Varying a nanobody against ribosomal protein L27

The target is 60S ribosomal protein L27 from a flowering plant: MKFLKPNKAVIVLQGRHAGRKAVIVRSYDEGTRDRPYGHCLVAGISKYPKKVIRKDSEKKTAKKSRVKAFVKLVNYNHIMPTRYTLDVDFKDVVSGSSSSNAATELFQSRDNKVTASKQIKARFEERFKTGKNRWFFSKLRF

The starting binder is a nanobody: QVQLVETGGGLVQPGGSLRLSCTASGFTSDIVYMTWYRQAPGKQRELVAVILTDDGRTNYTDSVRGRFTISRDNTKNMVYLQMNSLKPEDTAVYYCNVGGSGSWGQGTQVTVSS

Here is the predicted structure of the unmutated complex.
Amino acid sequence: MKFLKPNKAVIVLQGRHAGRKAVIVRSYDEGTRDRPYGHCLVAGISKYPKKVIRKDSEKKTAKKSRVKAFVKLVNYNHIMPTRYTLDVDFKDVVSGSSSSNAATELFQSRDNKVTASKQIKARFEERFKTGKNRWFFSKLRF
Amino acid sequence: QVQLVETGGGLVQPGGSLRLSCTASGFTSDIVYMTWYRQAPGKQRELVAVILTDDGRTNYTDSVRGRFTISRDNTKNMVYLQMNSLKPEDTAVYYCNVGGSGSWGQGTQVTVSS
């Protein structure tokens, strides 16, 4: 799909994160063995970081910059792509095993999913601290 | 400061119709999408409908698909929800939202009762 590529920002349409913005990490247009339909891995923020100001200490800035992330396999029918992109590299999260099984292997155990979520959280926190892509890190705007 | 005002709720019989309106103001940036949510007593807020502001694409939760229509006035920051064939399970407080923001209005009560 033209609009369903890695780094595309989307709106999640179903589940506990419905109405939340996320970014496509990896697309499986042809599906996989376990999911023989178009689907993708998306990553988003479930708890947004706080506003950081110049007078904040390094310790206070780090505390305010924390996020909680979510990662989810979603059917293409359960997301709505936007015109926006977020160029954060998530290759290490998805390609820790064979490419054909990467998303399936990620969700085979809670430990794998927790590890992936921590890696995604770290990438989002690094990007937030740069000041770039503030539209993604705010509930009030896209 | 984002401000959201929902209107148009009321009491209707099953099978009836209502049109909800939402005025959104106080934005300092582009609005990319607008949504309607609803919350029934004792339940969590749920997404009902979404509309993208750039090309007008819409989507709906399955329980309202075919019965509700989200739309907006592209000359104003207003969003509407046309609600047809209303059912008792549609009873809730309805809220509009901008870009998944944390700002909420008071909502508008919709009650469907025979």

Numbering is sequential along each chain, with no antibody scheme. The site combines strand residues of the target, including Ile11, Gly19 and Met80, with neighboring loops and the C-terminal tail. Initially, binder Val50, Leu52 and Asn59 in CDR2 pack against target Met80, while binder Arg57 hydrogen-bonds to the backbone of target Pro81. Framework Leu47 covers target Leu13, Ala18 and Gly19, and CDR1 reaches the tail.

All structures and effects here come from computational prediction rather than measurement. Each variant is compared with the reference, the best design up to that point.

The first variant combines S29P, I31G and Y33F in CDR1 with G102E in CDR3, and outperforms the starting design in silico. Binder Glu102 forms a salt bridge with target Lys139, which glycine only grazed. Phe33 keeps its packing on target Ile11 but, lacking a hydroxyl, loses the hydrogen bond to the Gly19 backbone. Pro29 gives up contact with target Arg141, and Gly31 brushes target Tyr84. The new charge pair plausibly helps, though no change is isolated. All four enter the reference.

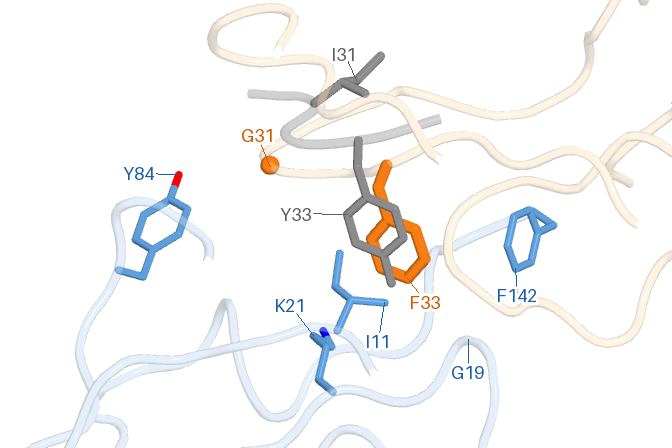
Y33F and I31G near target Ile11, Gly19 and Tyr84, with old side chains gray, new ones orange and target residues blue. Only one of the repeated predictions is pictured each time, with dashes for its possible hydrogen bonds; a bond that most other predictions lack is treated as absent in the text.

With L52S and D54N in CDR2, the variant underperforms badly in silico and has no reliable pose. In the reference, binder Leu52 packs on target Met80 and Asp54 forms a salt bridge with target Arg83. Serine offers less nonpolar surface and asparagine has no charge, so either loss could matter.

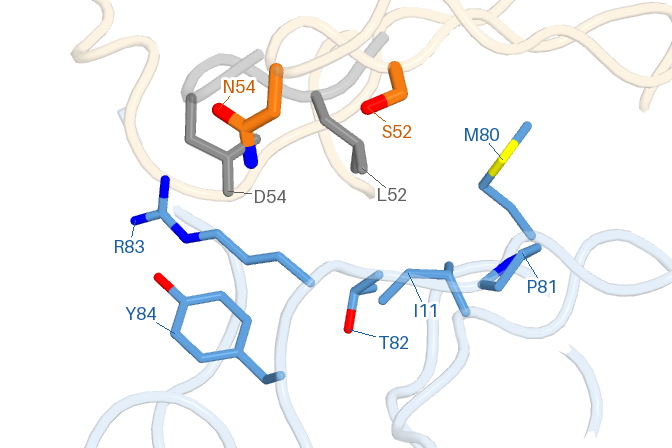
L52S and D54N beside target Met80 and Arg83.

Pairing R57Y with E102D also underperforms by a wide margin, and the complex cannot be modelled with confidence. Tyrosine may be unable to reproduce the hydrogen bond from binder Arg57 to target Pro81. Aspartate keeps the charge of Glu102 but has a shorter reach toward target Lys139.

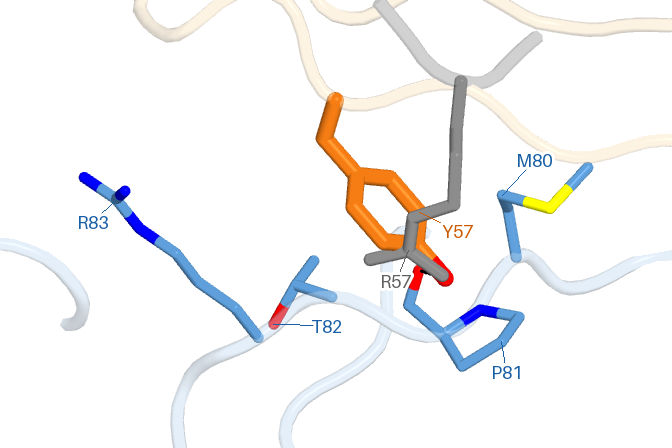
R57Y beside target Met80 and Pro81.

The variant carrying L52K and G99R greatly underperforms the reference, again without a dependable pose. Lysine puts a charge where binder Leu52 met the nonpolar Met80, and arginine adds bulk in CDR3 where Gly99 lightly touched target Leu140. Both add positive charge near an already basic site, which may be unfavorable.

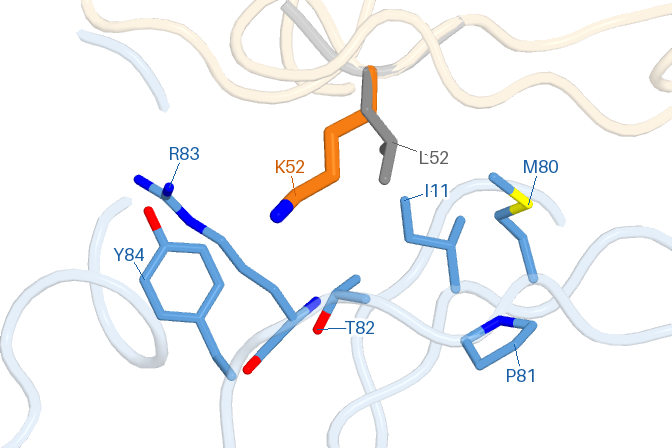
L52K laid onto the reference pose, near target Met80 and Arg83.

R57Y returns alongside N59L, and the pair underperforms severely in silico. No trustworthy placement emerges. Binder Asn59 had rested against target Leu13 and Met80, so leucine looks chemically suitable, but any benefit could be masked by the loss of Arg57.

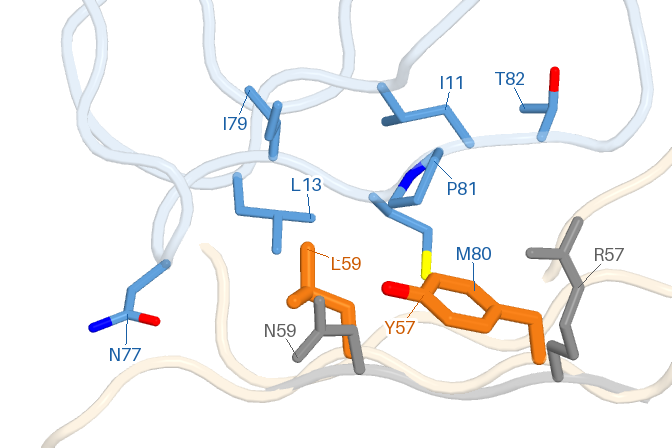
R57Y and N59L laid onto the reference pose, near target Leu13, Met80 and Pro81.

The related pair R57F and N59M underperforms heavily too, leaving the pose uncertain. Phenylalanine has no side-chain donor for the backbone of target Pro81, and methionine adds length beside target Leu13 and Met80. Every aromatic replacement of binder Arg57 has fared poorly, which suggests that its hydrogen bond matters, although each came with another change.

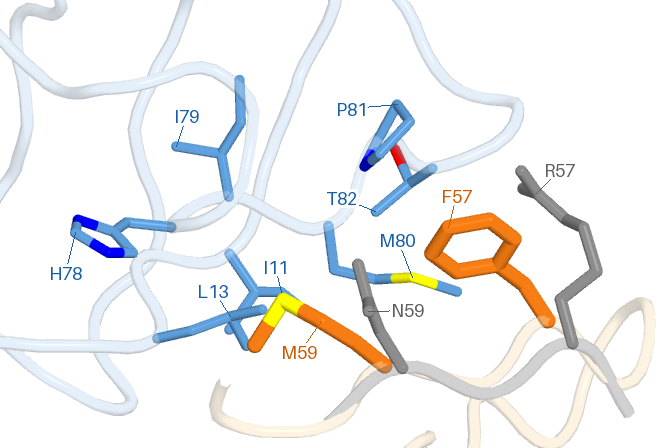
N59M and R57F laid onto the reference pose, near target Leu13, Met80 and Pro81.

Next, F27Y in CDR1 with G100D in CDR3 outperforms the reference in silico. Binder Gly100 only skimmed target Gly19 and Arg20, whereas Asp100 packs against Arg20, Tyr48 and Lys139, hydrogen-bonds to Tyr48 and makes a backbone-to-backbone bond with Lys139. An acid suits these basic, polar surroundings. Tyr27 loses the packing that phenylalanine had on target Phe142, while binder Gly31 gains a backbone hydrogen bond with that residue. Both changes are carried forward.

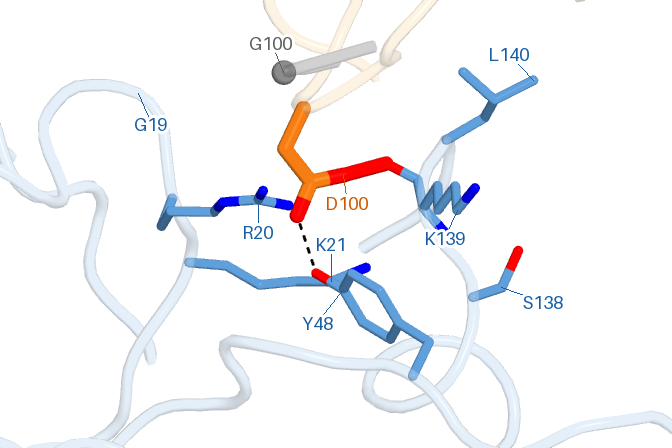
G100D among target Arg20, Tyr48 and Lys139.

A variant with F33Y, D54N, T58V and N59H underperforms markedly and yields no credible pose. It alters the binder's packing on target Ile11 and Phe142 at position 33, and around Met80 at positions 58 and 59. It also removes the charge that pairs with target Arg83. The recurrence of D54N in a poor variant makes it a suspect, but the four effects cannot be separated.

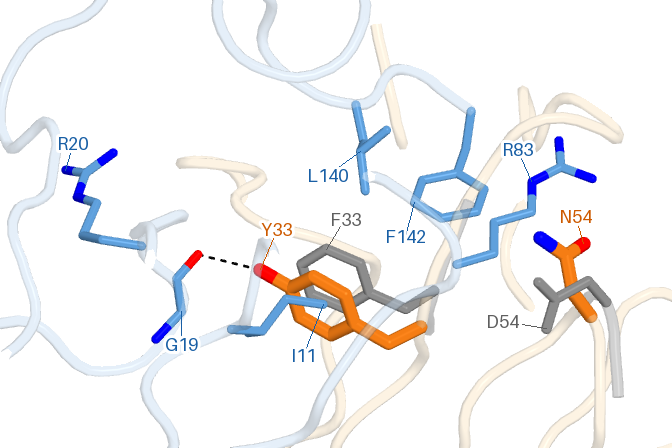
F33Y and D54N with target Ile11, Arg83 and Phe142.

The reversion Y27F outperforms the reference in silico and is kept. Binder Tyr27 had no stable partner, and Phe27 makes only glancing contact with target Leu140, too little to explain the gain fully. This design differs from the first variant only by G100D, so the aspartate can now be credited with an improvement of its own.

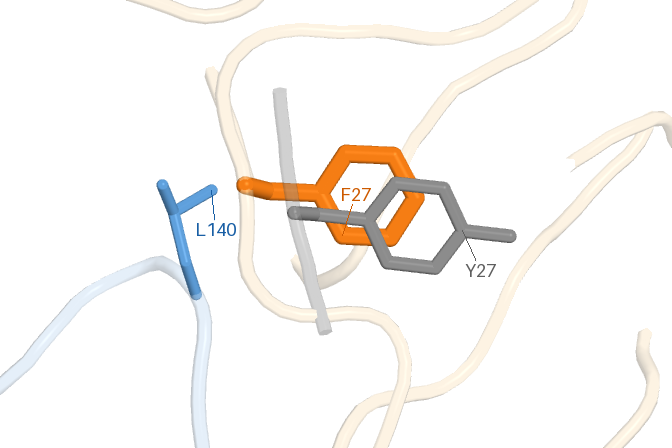
Y27F near target Leu140.

Together, T28L, G31L, V32R and T58M underperform by a long way, with no convincing pose. Binder Thr28 and Thr58 had only marginal contacts, with target Arg141 and Met80 respectively. Leucine at 31 could disturb the backbone bond to target Phe142, and arginine at 32 replaces a compact group on target Leu140 with a long, charged one. Crowding at the tail is one possible cause.

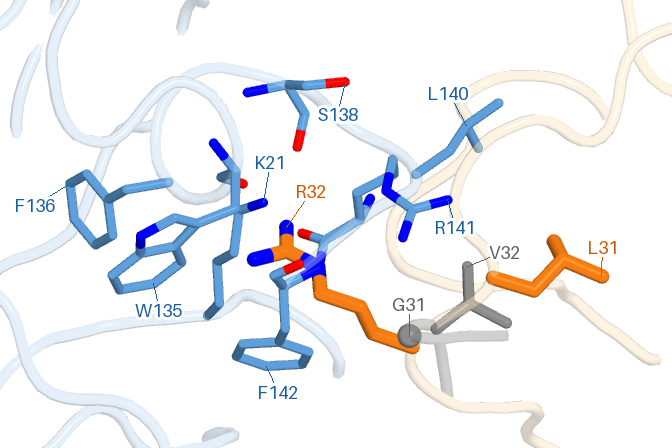
V32R and G31L laid onto the reference pose, near target Leu140, Arg141 and Phe142.

On its own, V32P underperforms sharply in silico. Binder Val32 packed on target Leu140, but the proline finds no lasting contact, and the pose shifts. Binder Val2 leaves Leu140, while Gly31 and Phe33 lose their hold on target Phe142. Proline restricts the backbone, and in this sequence it seems to cost the tail contacts without supplying replacements.

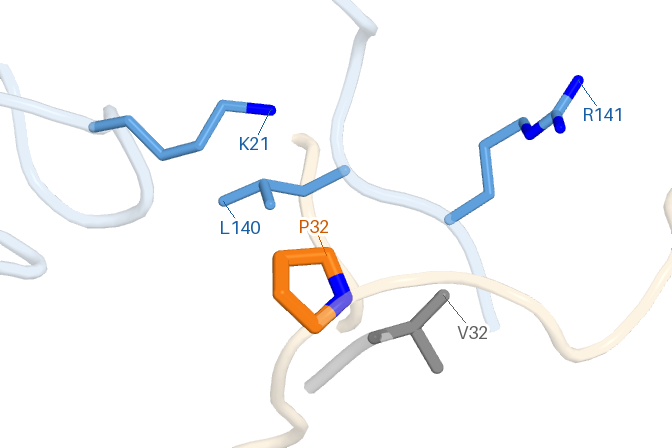
V32P near target Lys21, Leu140 and Arg141.

The single change F33L strongly underperforms the reference, and the binder can no longer be placed reliably. The ring of binder Phe33 spans target Ile11, Gly19 and Phe142. Leucine is also hydrophobic, so the result suggests that this spot needs the breadth and flatness of an aromatic side chain.

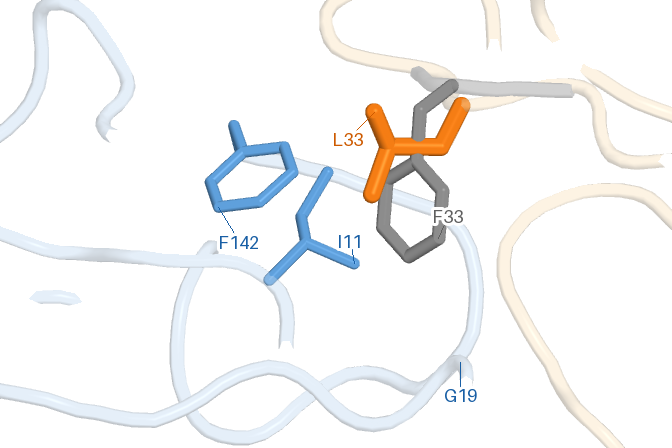
F33L laid onto the reference pose, with target Ile11, Gly19 and Phe142.

D55F, in CDR2, underperforms substantially in silico. Neither side chain contacts the target consistently, so the contacts do not explain the drop. An effect on loop shape or overall charge is possible.

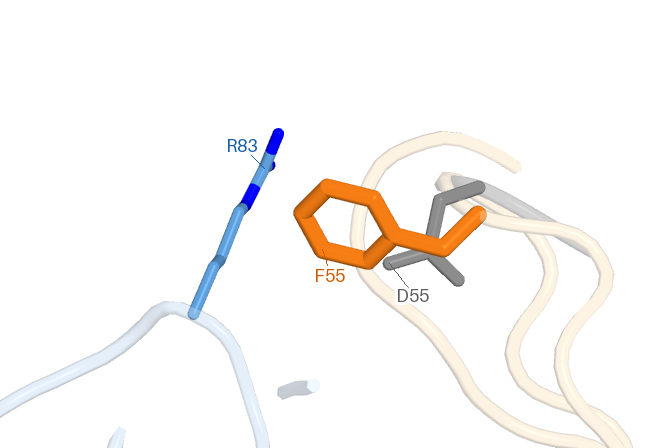
D55F near target Arg83.

Combining D30N with G99N gives a variant that underperforms the reference. Binder Asn99 packs on target Lys139 and Leu140 and hydrogen-bonds to the Lys139 backbone, where glycine made only faint contact. However, position 30 loses its backbone hydrogen bond to target Arg141, Asp100 loses its hold on Lys139, and a salt bridge between binder Glu102 and target Arg20 disappears. These losses apparently outweigh the gains.

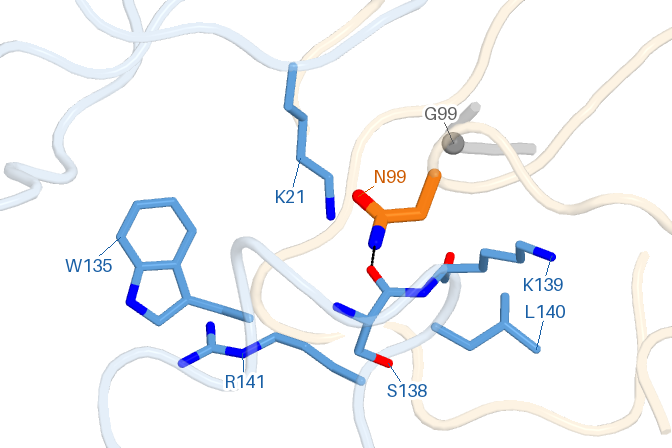
G99N among target Lys21, Lys139 and Leu140.

D30W with S101V underperforms drastically in silico. Binder Trp30 gives up the backbone bond to target Arg141 and, despite its size, merely grazes Arg83, Arg141 and Phe142. Val101 stays at the fringe of target Leu140. Both replacements of Asp30 lose the same bond and a negative charge, which may contribute, but neither is tested alone.

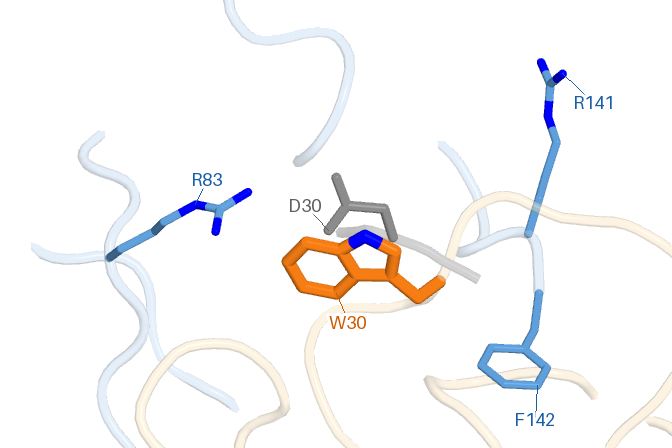
D30W near target Arg83, Arg141 and Phe142.

The combination of V32P, T58K and G99N outperforms the reference in silico and replaces it. The pose shifts, and binder Pro32 now packs against target Tyr84 and Trp135, aromatic partners well suited to a proline ring. Asn99 packs on target Lys21 and Leu140, and hydrogen-bonds to Lys21, Ser138 and the Trp135 backbone. Binder Thr28 gains a backbone bond with target Arg141, and Phe33 exchanges Gly19 and Phe142 for Lys21, while Gly31 loses its bond to Phe142. Lys58, like the threonine before it, scarcely meets target Met80. V32P and G99N each appeared in a poorer variant, so their value seems to depend on context, and the share due to T58K is unknown.

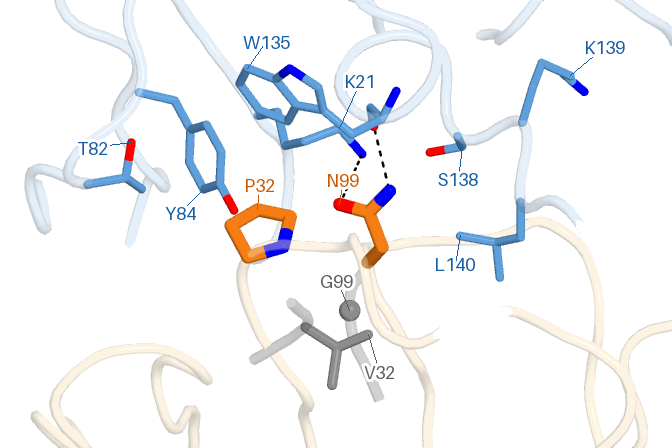
G99N and V32P with target Lys21, Tyr84 and Trp135.

This last variant is the best overall and far outperforms the start in silico, although its predicted interface is only moderately confident. It carries S29P, I31G, V32P, Y33F, T58K, G99N, G100D and G102E.

Its sequence is: QVQLVETGGGLVQPGGSLRLSCTASGFTPDGPFMTWYRQAPGKQRELVAVILTDDGRKNYTDSVRGRFTISRDNTKNMVYLQMNSLKPEDTAVYYCNVNDSESWGQGTQVTVSS

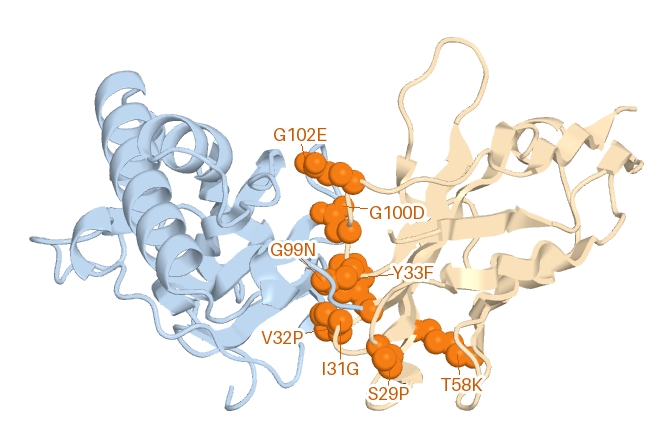
The final complex, with the target pale blue, the binder pale orange and side chains that differ from the start as orange spheres.

For this target, the predictions favor nonpolar cover of Ile11, Leu13 and Met80, supplied by an aromatic ring at binder position 33 and by Leu47, Val50 and Leu52, with Asn59 alongside. They favor acids at binder positions 54 and 100, facing target Arg83 and the Arg20 and Tyr48 pair, and support keeping Arg57 as a donor to the Pro81 backbone. Toward the target's C-terminus, they favor binder Phe27 against Leu140, Thr28 bonded to Arg141, and Pro32 on Tyr84 and Trp135 when accompanied by Lys58 and the hydrogen-bonding Asn99. The clearest changes to avoid are leucine at 33, phenylalanine at 55 and proline at 32 alone. Evidence from combined changes also argues against aromatics at 57, polar residues at 52, and removing the acids at 30 and 54.